# Side-chain substitutions in a minibinder against a MarR family regulator

The target was a MarR family transcriptional regulator from Bacillales.

Target sequence: MTNHHSAKSPAIDVIHALIKTSHYIQREFDAQLTNHDMPFQLSGPRLRVLLAVSEEGEIRMSELASKLGVKARTVTDFVDALEKDQLLVRLPDPKDRRATLIQLTEMAQVQIQKVHCLQEEAAEALLTNLSEEQRNELIELLGNLANYQNVPCSFEE

The binding site was largely helical, with hydrophobic side chains interspersed among charged and polar ones. The starting design, a 70-residue minibinder, met it with three helices and adjoining loops.

Starting sequence: SSSSRFSSFELSTSMMLMRKFNRKLYERLVANGGDPELIEWLRDFLSAWKDELSDPIARLMFDDFPDDFQ

The predicted pose of the binder on its target:
């Protein structure tokens, strides 16, 4: 493969590299989480629910559905399953008897702390060949890409 | 942890979006005869993902999640 005579769009080459690299990183990140034998298959959708509840501390069912970007029926089924697994609890809202609050159990809080540690370990392992300066430069370059503001989670903290 | 701009929930959300994107991209590349190297990378990723989706509740949540950024 020669690059000397290519006047092709460097933009498309950058996009291809980003996509392939993100697939590589996501696969390796998931493999590190899976290799630590997380209980109840906490990688993926179940973990996402637990992290949403953990971030809020407690949350109403309707607000959880909105935060997750899913229908209310879907959230109800998922909360039922996680409550049966003793990872979530339902509590009455003392300010509104018709509302139900969702919180993590102590067991789920312990599991979420393990997830945080594993996420940090996986990130460091993937980036071990990049210096701290290179990591900062990479973040800056990625931040110059458009439209991160419309991701479901706010970037304006 | 001390200077992270993103929460663990935001990371999990980004990973789910990428998983949905990878699944749709794989299906499109196979249907249209795309890059074999990319198809192989996606196949390996999706085989691990397929096992996770054997849980009916996890699959329901994944299928109801939006396909792209808003």
């Amino acid at each position: 493969m020669t690059n000397h005579h290519s006047a092709k769009s460097p933009a498309i080459d950058v996009i291809h590299a980003l996509i392939k690299t993100s697939h590589y990183i996501q696969r390796e990140f998931d493999a590190q989480l899976t290799n630590h034998d997380m209980p109840f298959q906490l990688s993926g959708p179940r973990l996402r629910v637990l992290l949403a509840v953990s971030e809020e501390g407690e949350i109403r069912m309707s607000e959880l559905a909105s935060k997750l970007g899913v229908k209310a029926r879907t959230v109800t089924d998922f909360v039922d399953a996680l409550e049966k697994d003793q990872l979530l609890v339902r509590l009455p809202d003392p300010k509104d008897r018709r509302a139900t609050l969702i919180q993590l159990t102590e067991m789920a809080q312990v599991q979420i702390q393990k997830v945080h540690c594993l996420q940090e370990e996986a990130a460091e392992a993937l980036l071990t060949n990049l210096s701290e300066e290179q990591r900062n430069e990479l973040i800056e370059l990625l931040g110059n890409l458009a439209n991160y503001q419309n991701v479901p989670c706010s970037f304006e903290e | 942890s001390s200077s992270s701009r993103f929460s663990s929930f935001e990371l999990s959300t980004s990973m789910m979006l990428m998983r949905k994107f990878n699944r749709k991209l794989y299906e499109r590349l196979v249907a249209n005869g795309g890059d074999p190297e990319l198809i192989e990378w996606l196949r390996d990723f999706l085989s691990a993902w397929k096992d996770e989706l054997s849980d009916p509740i996890a699959r329901l949540m994944f299928d109801d999640f939006p396909d792209d950024f808003q």

All structures and effects on binding described here were predicted by computation, not measured. Every substitution was made in the binder, and each variant was built on the best design so far and compared with it.

## Trp49→Tyr

In the presence of Trp49→Tyr, predicted binding appeared enhanced. The tryptophan, on binder helix 2, had made no consistent contact with the target, whereas tyrosine lay against target Arg27 and Asp30 and hydrogen-bonded to the latter. A phenolic hydroxyl is a good partner for a carboxylate, which probably explained the gain, although several other contacts also shifted. Tyr49 was carried forward.

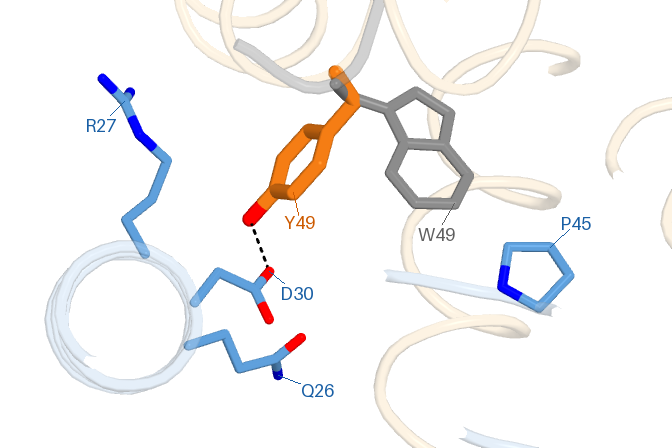
Trp49→Tyr beside target Gln26, Arg27 and Asp30, with the old side chain in gray, the new one in orange and target residues in blue. These views use one predicted model apiece and draw its polar contacts as dashes; the text counts only contacts that most of the models share.

## Asp55→Glu + Ile57→Phe

Asp55→Glu + Ile57→Phe was evaluated for its effect on binding, and the prediction was unfavorable. On binder helix 3, isoleucine had rested on target Phe78, and phenylalanine also reached Pro45, Arg46, Val49, Ala81 and Leu82. In the preceding loop, however, the longer glutamate lost the salt bridge that aspartate had made to target Arg46. Either that loss or crowding by the ring could have been responsible, and neither substitution was kept.

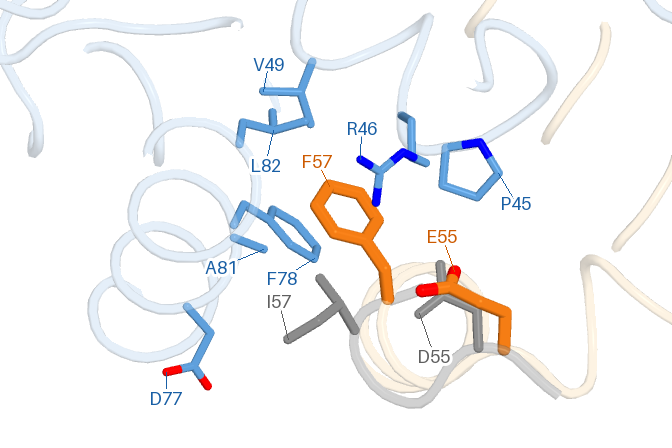
Asp55→Glu + Ile57→Phe among target Pro45, Arg46, Val49, Phe78, Ala81 and Leu82.

## Thr13→Glu

Once Thr13→Glu was in the sequence, predicted affinity was much lower. Threonine, on binder helix 1, had lain against target Arg48 and hydrogen-bonded to it. Glutamate formed a salt bridge there, but binder Ser12, Met61 and Phe62 lost contact with target Arg48, Leu68 and Pro45, respectively. The longer side chain may have disturbed the surrounding fit by more than the charge pair could repay, and Thr13 stayed.

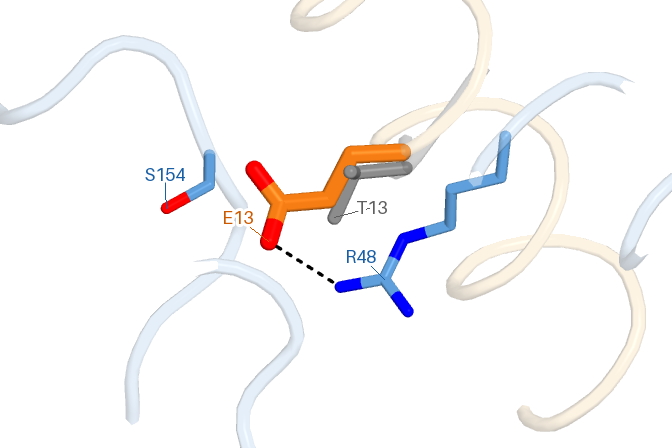
Thr13→Glu with target Arg48 and Ser154.

## Phe65→Met

On a quick look, Phe65→Met seemed to help modelled binding. The phenylalanine, in the loop after binder helix 3, had leaned on target Arg48, which methionine only grazed. Elsewhere, binder Met16 regained contact with target Pro45. A flexible side chain may have let its neighbors settle, but the contacts offered no clear explanation. Met65 joined the best design so far.

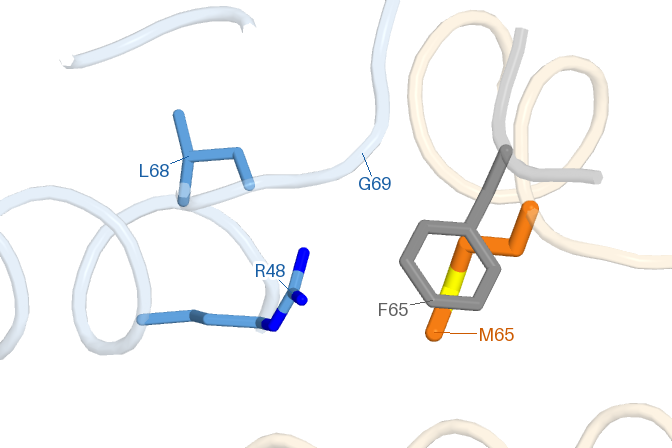
Phe65→Met near target Arg48, Leu68 and Gly69.

## Met15→Tyr

With Met15→Tyr present, computed binding appeared unaffected. On binder helix 1, methionine had touched target Gln26 and shared a backbone hydrogen bond with it. Tyrosine kept the packing and extended it to target Phe29, but the hydrogen bond disappeared. The gain and loss may have roughly cancelled, and Met15 was retained.

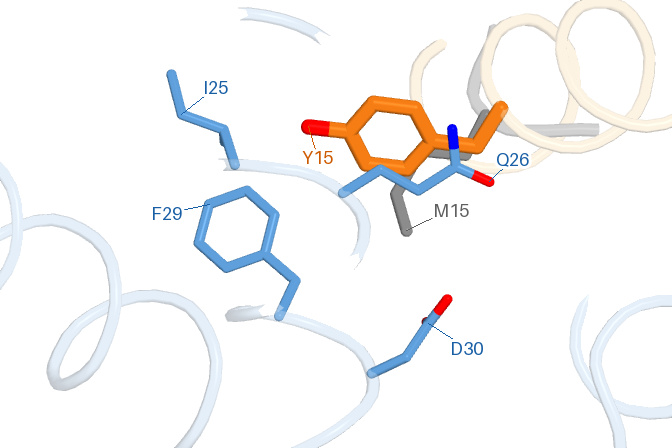
Met15→Tyr alongside target Ile25, Gln26, Phe29 and Asp30.

## Arg5→Lys + Met16→Asp

When Arg5→Lys + Met16→Asp was assessed, the predicted effect on binding was strongly unfavorable. Binder loop position 5 had no lasting target contact with either side chain. On helix 1, aspartate took methionine's place against target Pro45 and Arg48 and added Gly44, while binder Arg19 lost its hydrogen bond to target Gln26. Partly burying a carboxylate against proline seemed the likelier cause, though the substitutions were not separated. Both were dropped.

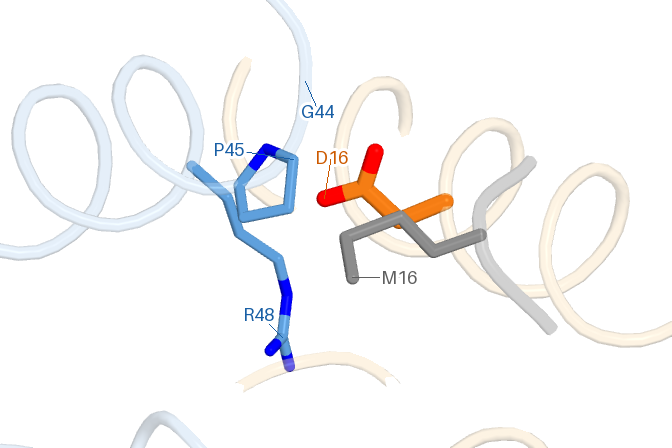
Met16→Asp with target Gly44, Pro45 and Arg48.

## Thr13→Glu + Met16→Ser

With Thr13→Glu + Met16→Ser in the sequence, expected affinity fell sharply. Both original helix 1 residues had engaged target Arg48, and the methionine had also covered target Pro45. This variant could not be placed reliably on the target, so its new contacts could not be read. Glu13 had already been costly alone, leaving the serine's share unknown, and the pair was discarded.

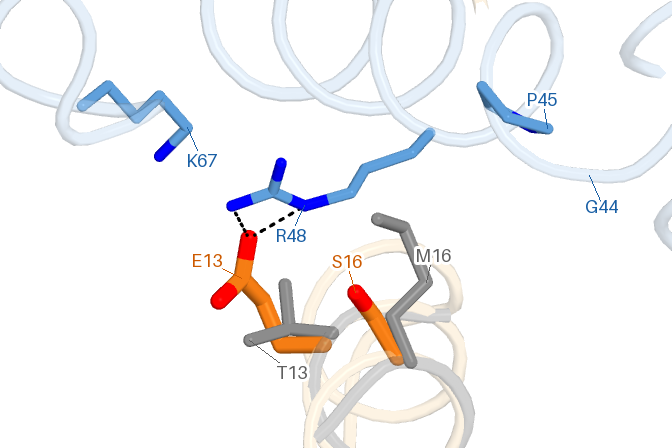
Thr13→Glu + Met16→Ser shown with target Gly44, Pro45, Arg48 and Lys67.

## Ala58→Ser

Ala58→Ser seemed neutral for predicted binding. Serine, on binder helix 3, preserved alanine's contact with target Pro45 and added a hydrogen bond to target Ser43. A hydroxyl gives up interactions with water to make such a bond, which may have left little net benefit. The best design so far kept alanine.

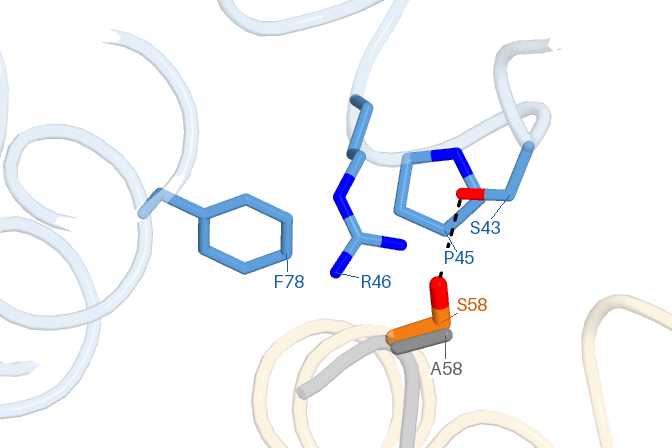
Ala58→Ser near target Ser43, Pro45 and Arg46.

## Asp44→Gly

In the presence of Asp44→Gly, modelled binding appeared essentially unchanged. On binder helix 2, the salt bridge to target Arg27 gave way to a backbone hydrogen bond, and binder Ala48 came into contact with the same arginine. The charge pair was apparently worth little or readily replaced. Glycine was not adopted.

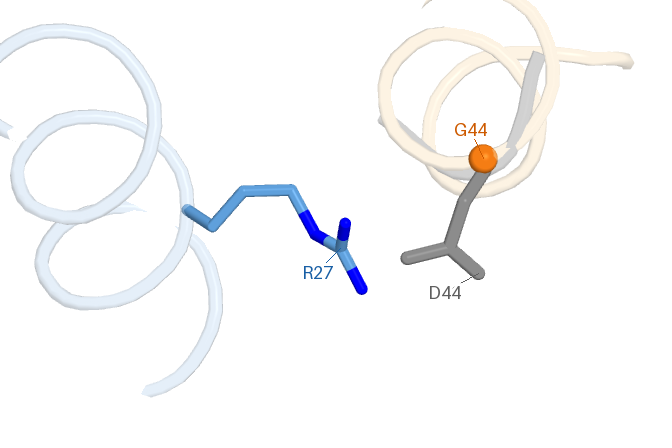
Asp44→Gly opposite target Arg27.

## Ala58→Asn + Leu60→Ala

Ala58→Asn + Leu60→Ala was evaluated next, and the computed effect on binding was favorable. Both positions lay on binder helix 3. Asparagine stayed against target Pro45 and hydrogen-bonded to Arg46, whose guanidinium group is a natural donor to an amide oxygen. Alanine kept leucine's contact with target Thr74 but gave up Asp77, which binder Ile57 picked up. The new bond, the reduced bulk or both could have helped, and the two were carried forward together.

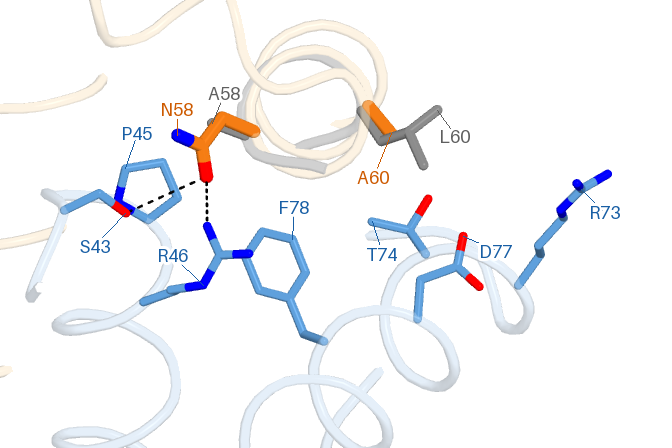
Ala58→Asn + Leu60→Ala among target Pro45, Arg46, Thr74, Asp77 and Phe78.

## Phe45→Gln + Asp64→Glu

Once Phe45→Gln + Asp64→Glu was introduced, predicted affinity was lower. The phenylalanine on binder helix 2 had covered target His23, Gln26 and Arg27, while glutamine only brushed His23 and Arg27. On helix 3, glutamate preserved aspartate's hydrogen bonds to target Thr74 and the Lys71 backbone, although binder Ala60 lost touch with Thr74. A polar residue at 45 or extra length at 64 might have been the problem, and neither was retained.

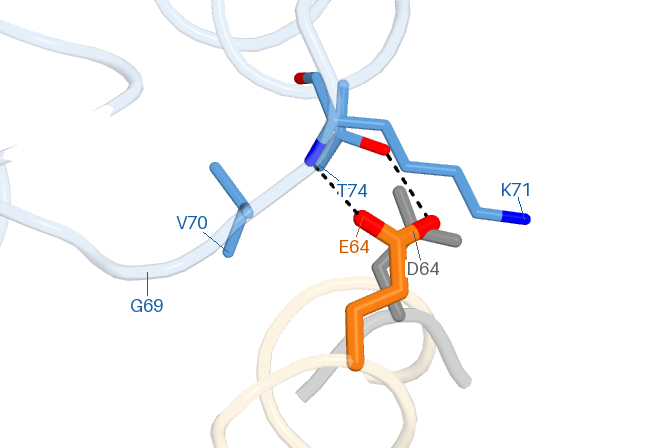
Asp64→Glu beside target Gly69, Val70, Lys71 and Thr74.

## Met18→Ile + Phe45→Val

At a glance, Met18→Ile + Phe45→Val seemed to leave predicted binding where it was. On binder helix 1, methionine's packing against target Ser22 dwindled to glancing contacts with Ser22 and Gln26. On helix 2, valine reached only target His23. This suggested that the full aromatic surface at 45 was dispensable, at least with a hydrophobic replacement and Ile18 alongside. The pair was not carried forward.

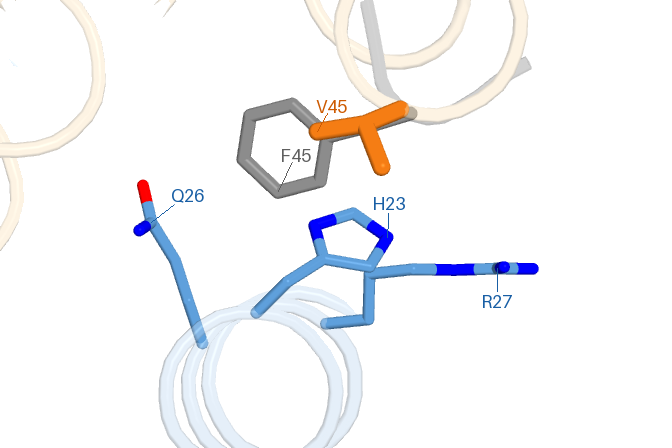
Phe45→Val with target His23, Gln26 and Arg27.

## Ala60→Pro

With Ala60→Pro present, computed binding appeared diminished. Proline touched target Thr74 as alanine had, but binder Asp55 lost its salt bridge to target Arg46, and binder Ile57 and Phe45 each lost some packing. Proline restricts the backbone and lacks an amide hydrogen, so it may have shifted helix 3 and the loop before it. Ala60 remained.

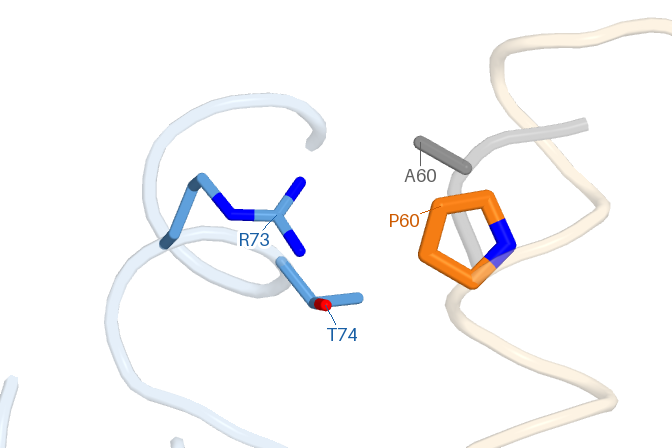
Ala60→Pro next to target Arg73 and Thr74.

## Asp44→Tyr

Asp44→Tyr was assessed for its effect on binding, and the prediction was neutral. In place of the salt bridge from helix 2, tyrosine lay against target Arg27 and made a backbone hydrogen bond with it. Since glycine had fared similarly, this binder position appeared tolerant of very different side chains. Asp44 was left in place.

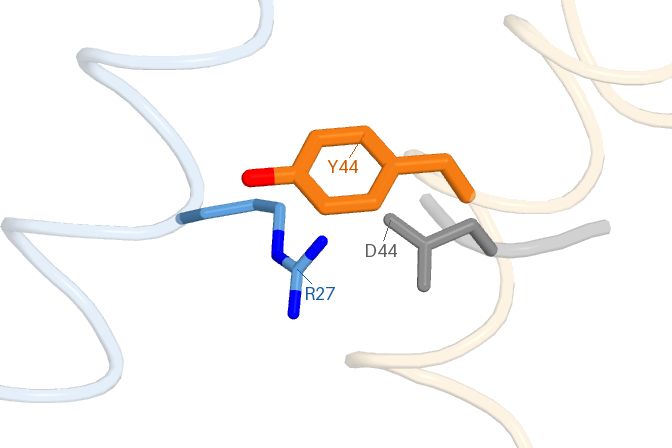
Asp44→Tyr beside target Arg27.

## Asn58→Val

Once Asn58→Val was in the sequence, expected affinity dropped. Valine still met target Pro45 from binder helix 3, but its side chain could not hydrogen-bond to target Arg46, and the salt bridge from binder Asp55 to that arginine also went. This supported a role for the amide, although valine's branched shape, less suited to a helix, may have contributed. Asn58 was kept.

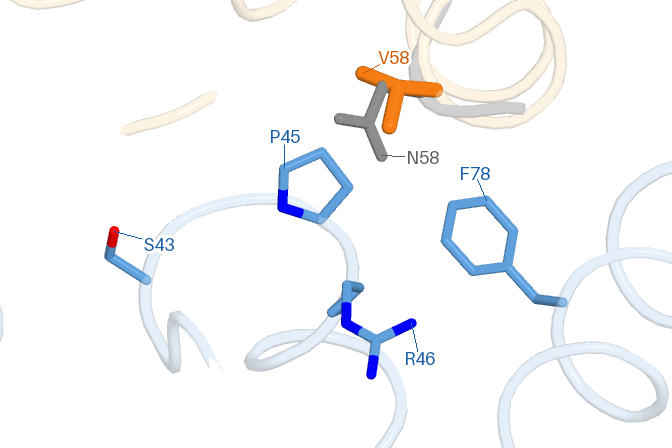
Asn58→Val near target Ser43, Pro45, Arg46 and Phe78.

## Met16→Tyr

Met16→Tyr seemed to hurt modelled binding. From binder helix 1, methionine had spanned target Gly44, Pro45 and Arg48, whereas tyrosine reached only Pro45. Binder Phe45, Met61 and Phe62 also lost contacts. The rigid ring probably fitted this space less well than a flexible chain, and Met16 stayed.

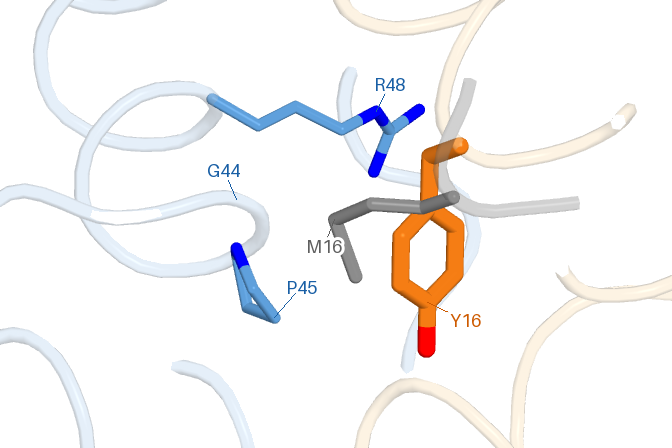
Met16→Tyr with target Gly44, Pro45 and Arg48.

## The resulting design

The best design overall carried Trp49→Tyr + Ala58→Asn + Leu60→Ala + Phe65→Met. It was predicted to bind far better than the starting design, and its interface was modelled with confidence.

Final sequence: SSSSRFSSFELSTSMMLMRKFNRKLYERLVANGGDPELIEWLRDFLSAYKDELSDPINRAMFDDMPDDFQ

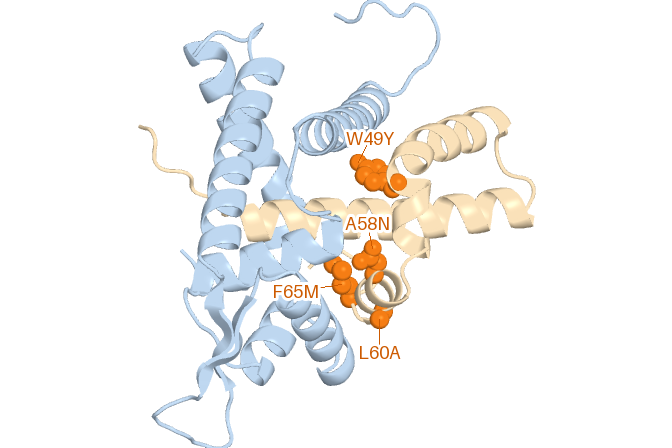
The whole final complex, with the target in pale blue, the binder in pale orange and the side chains that differ from the start as orange spheres.

## What this target wants from a binder

Around target Pro45 and Arg48, the predictions favored a small hydrogen-bonding threonine at binder position 13 and a flexible, nonpolar methionine at 16, with methionine preferred to phenylalanine at 65. At target Arg46 they favored binder Asp55 and Asn58, accompanied by alanine at 60. Near target Asp30, they preferred tyrosine, with its hydroxyl, to tryptophan at binder position 49.

The modelled interface also rested on binder Phe9 and Met61, which covered hydrophobic surface including target Leu51, Leu68 and Phe78, and on polar contacts from binder Ser7, Ser8, Arg19 and Asp64. None of these was varied alone, so their individual worth remained unknown. Binder position 44 looked permissive, 15 accepted tyrosine, and 18 and 45 jointly accepted branched hydrophobic residues.

The predictions argued against glutamate at binder position 13, tyrosine at 16, valine at 58 and proline at 60. Paired substitutions also cast doubt on aspartate at 16, Glu55 with Phe57, and Gln45 with Glu64. Above all, they did not reward adding acidic residues near target Arg48, even when a salt bridge formed, and favored side chains that preserved the surrounding fit.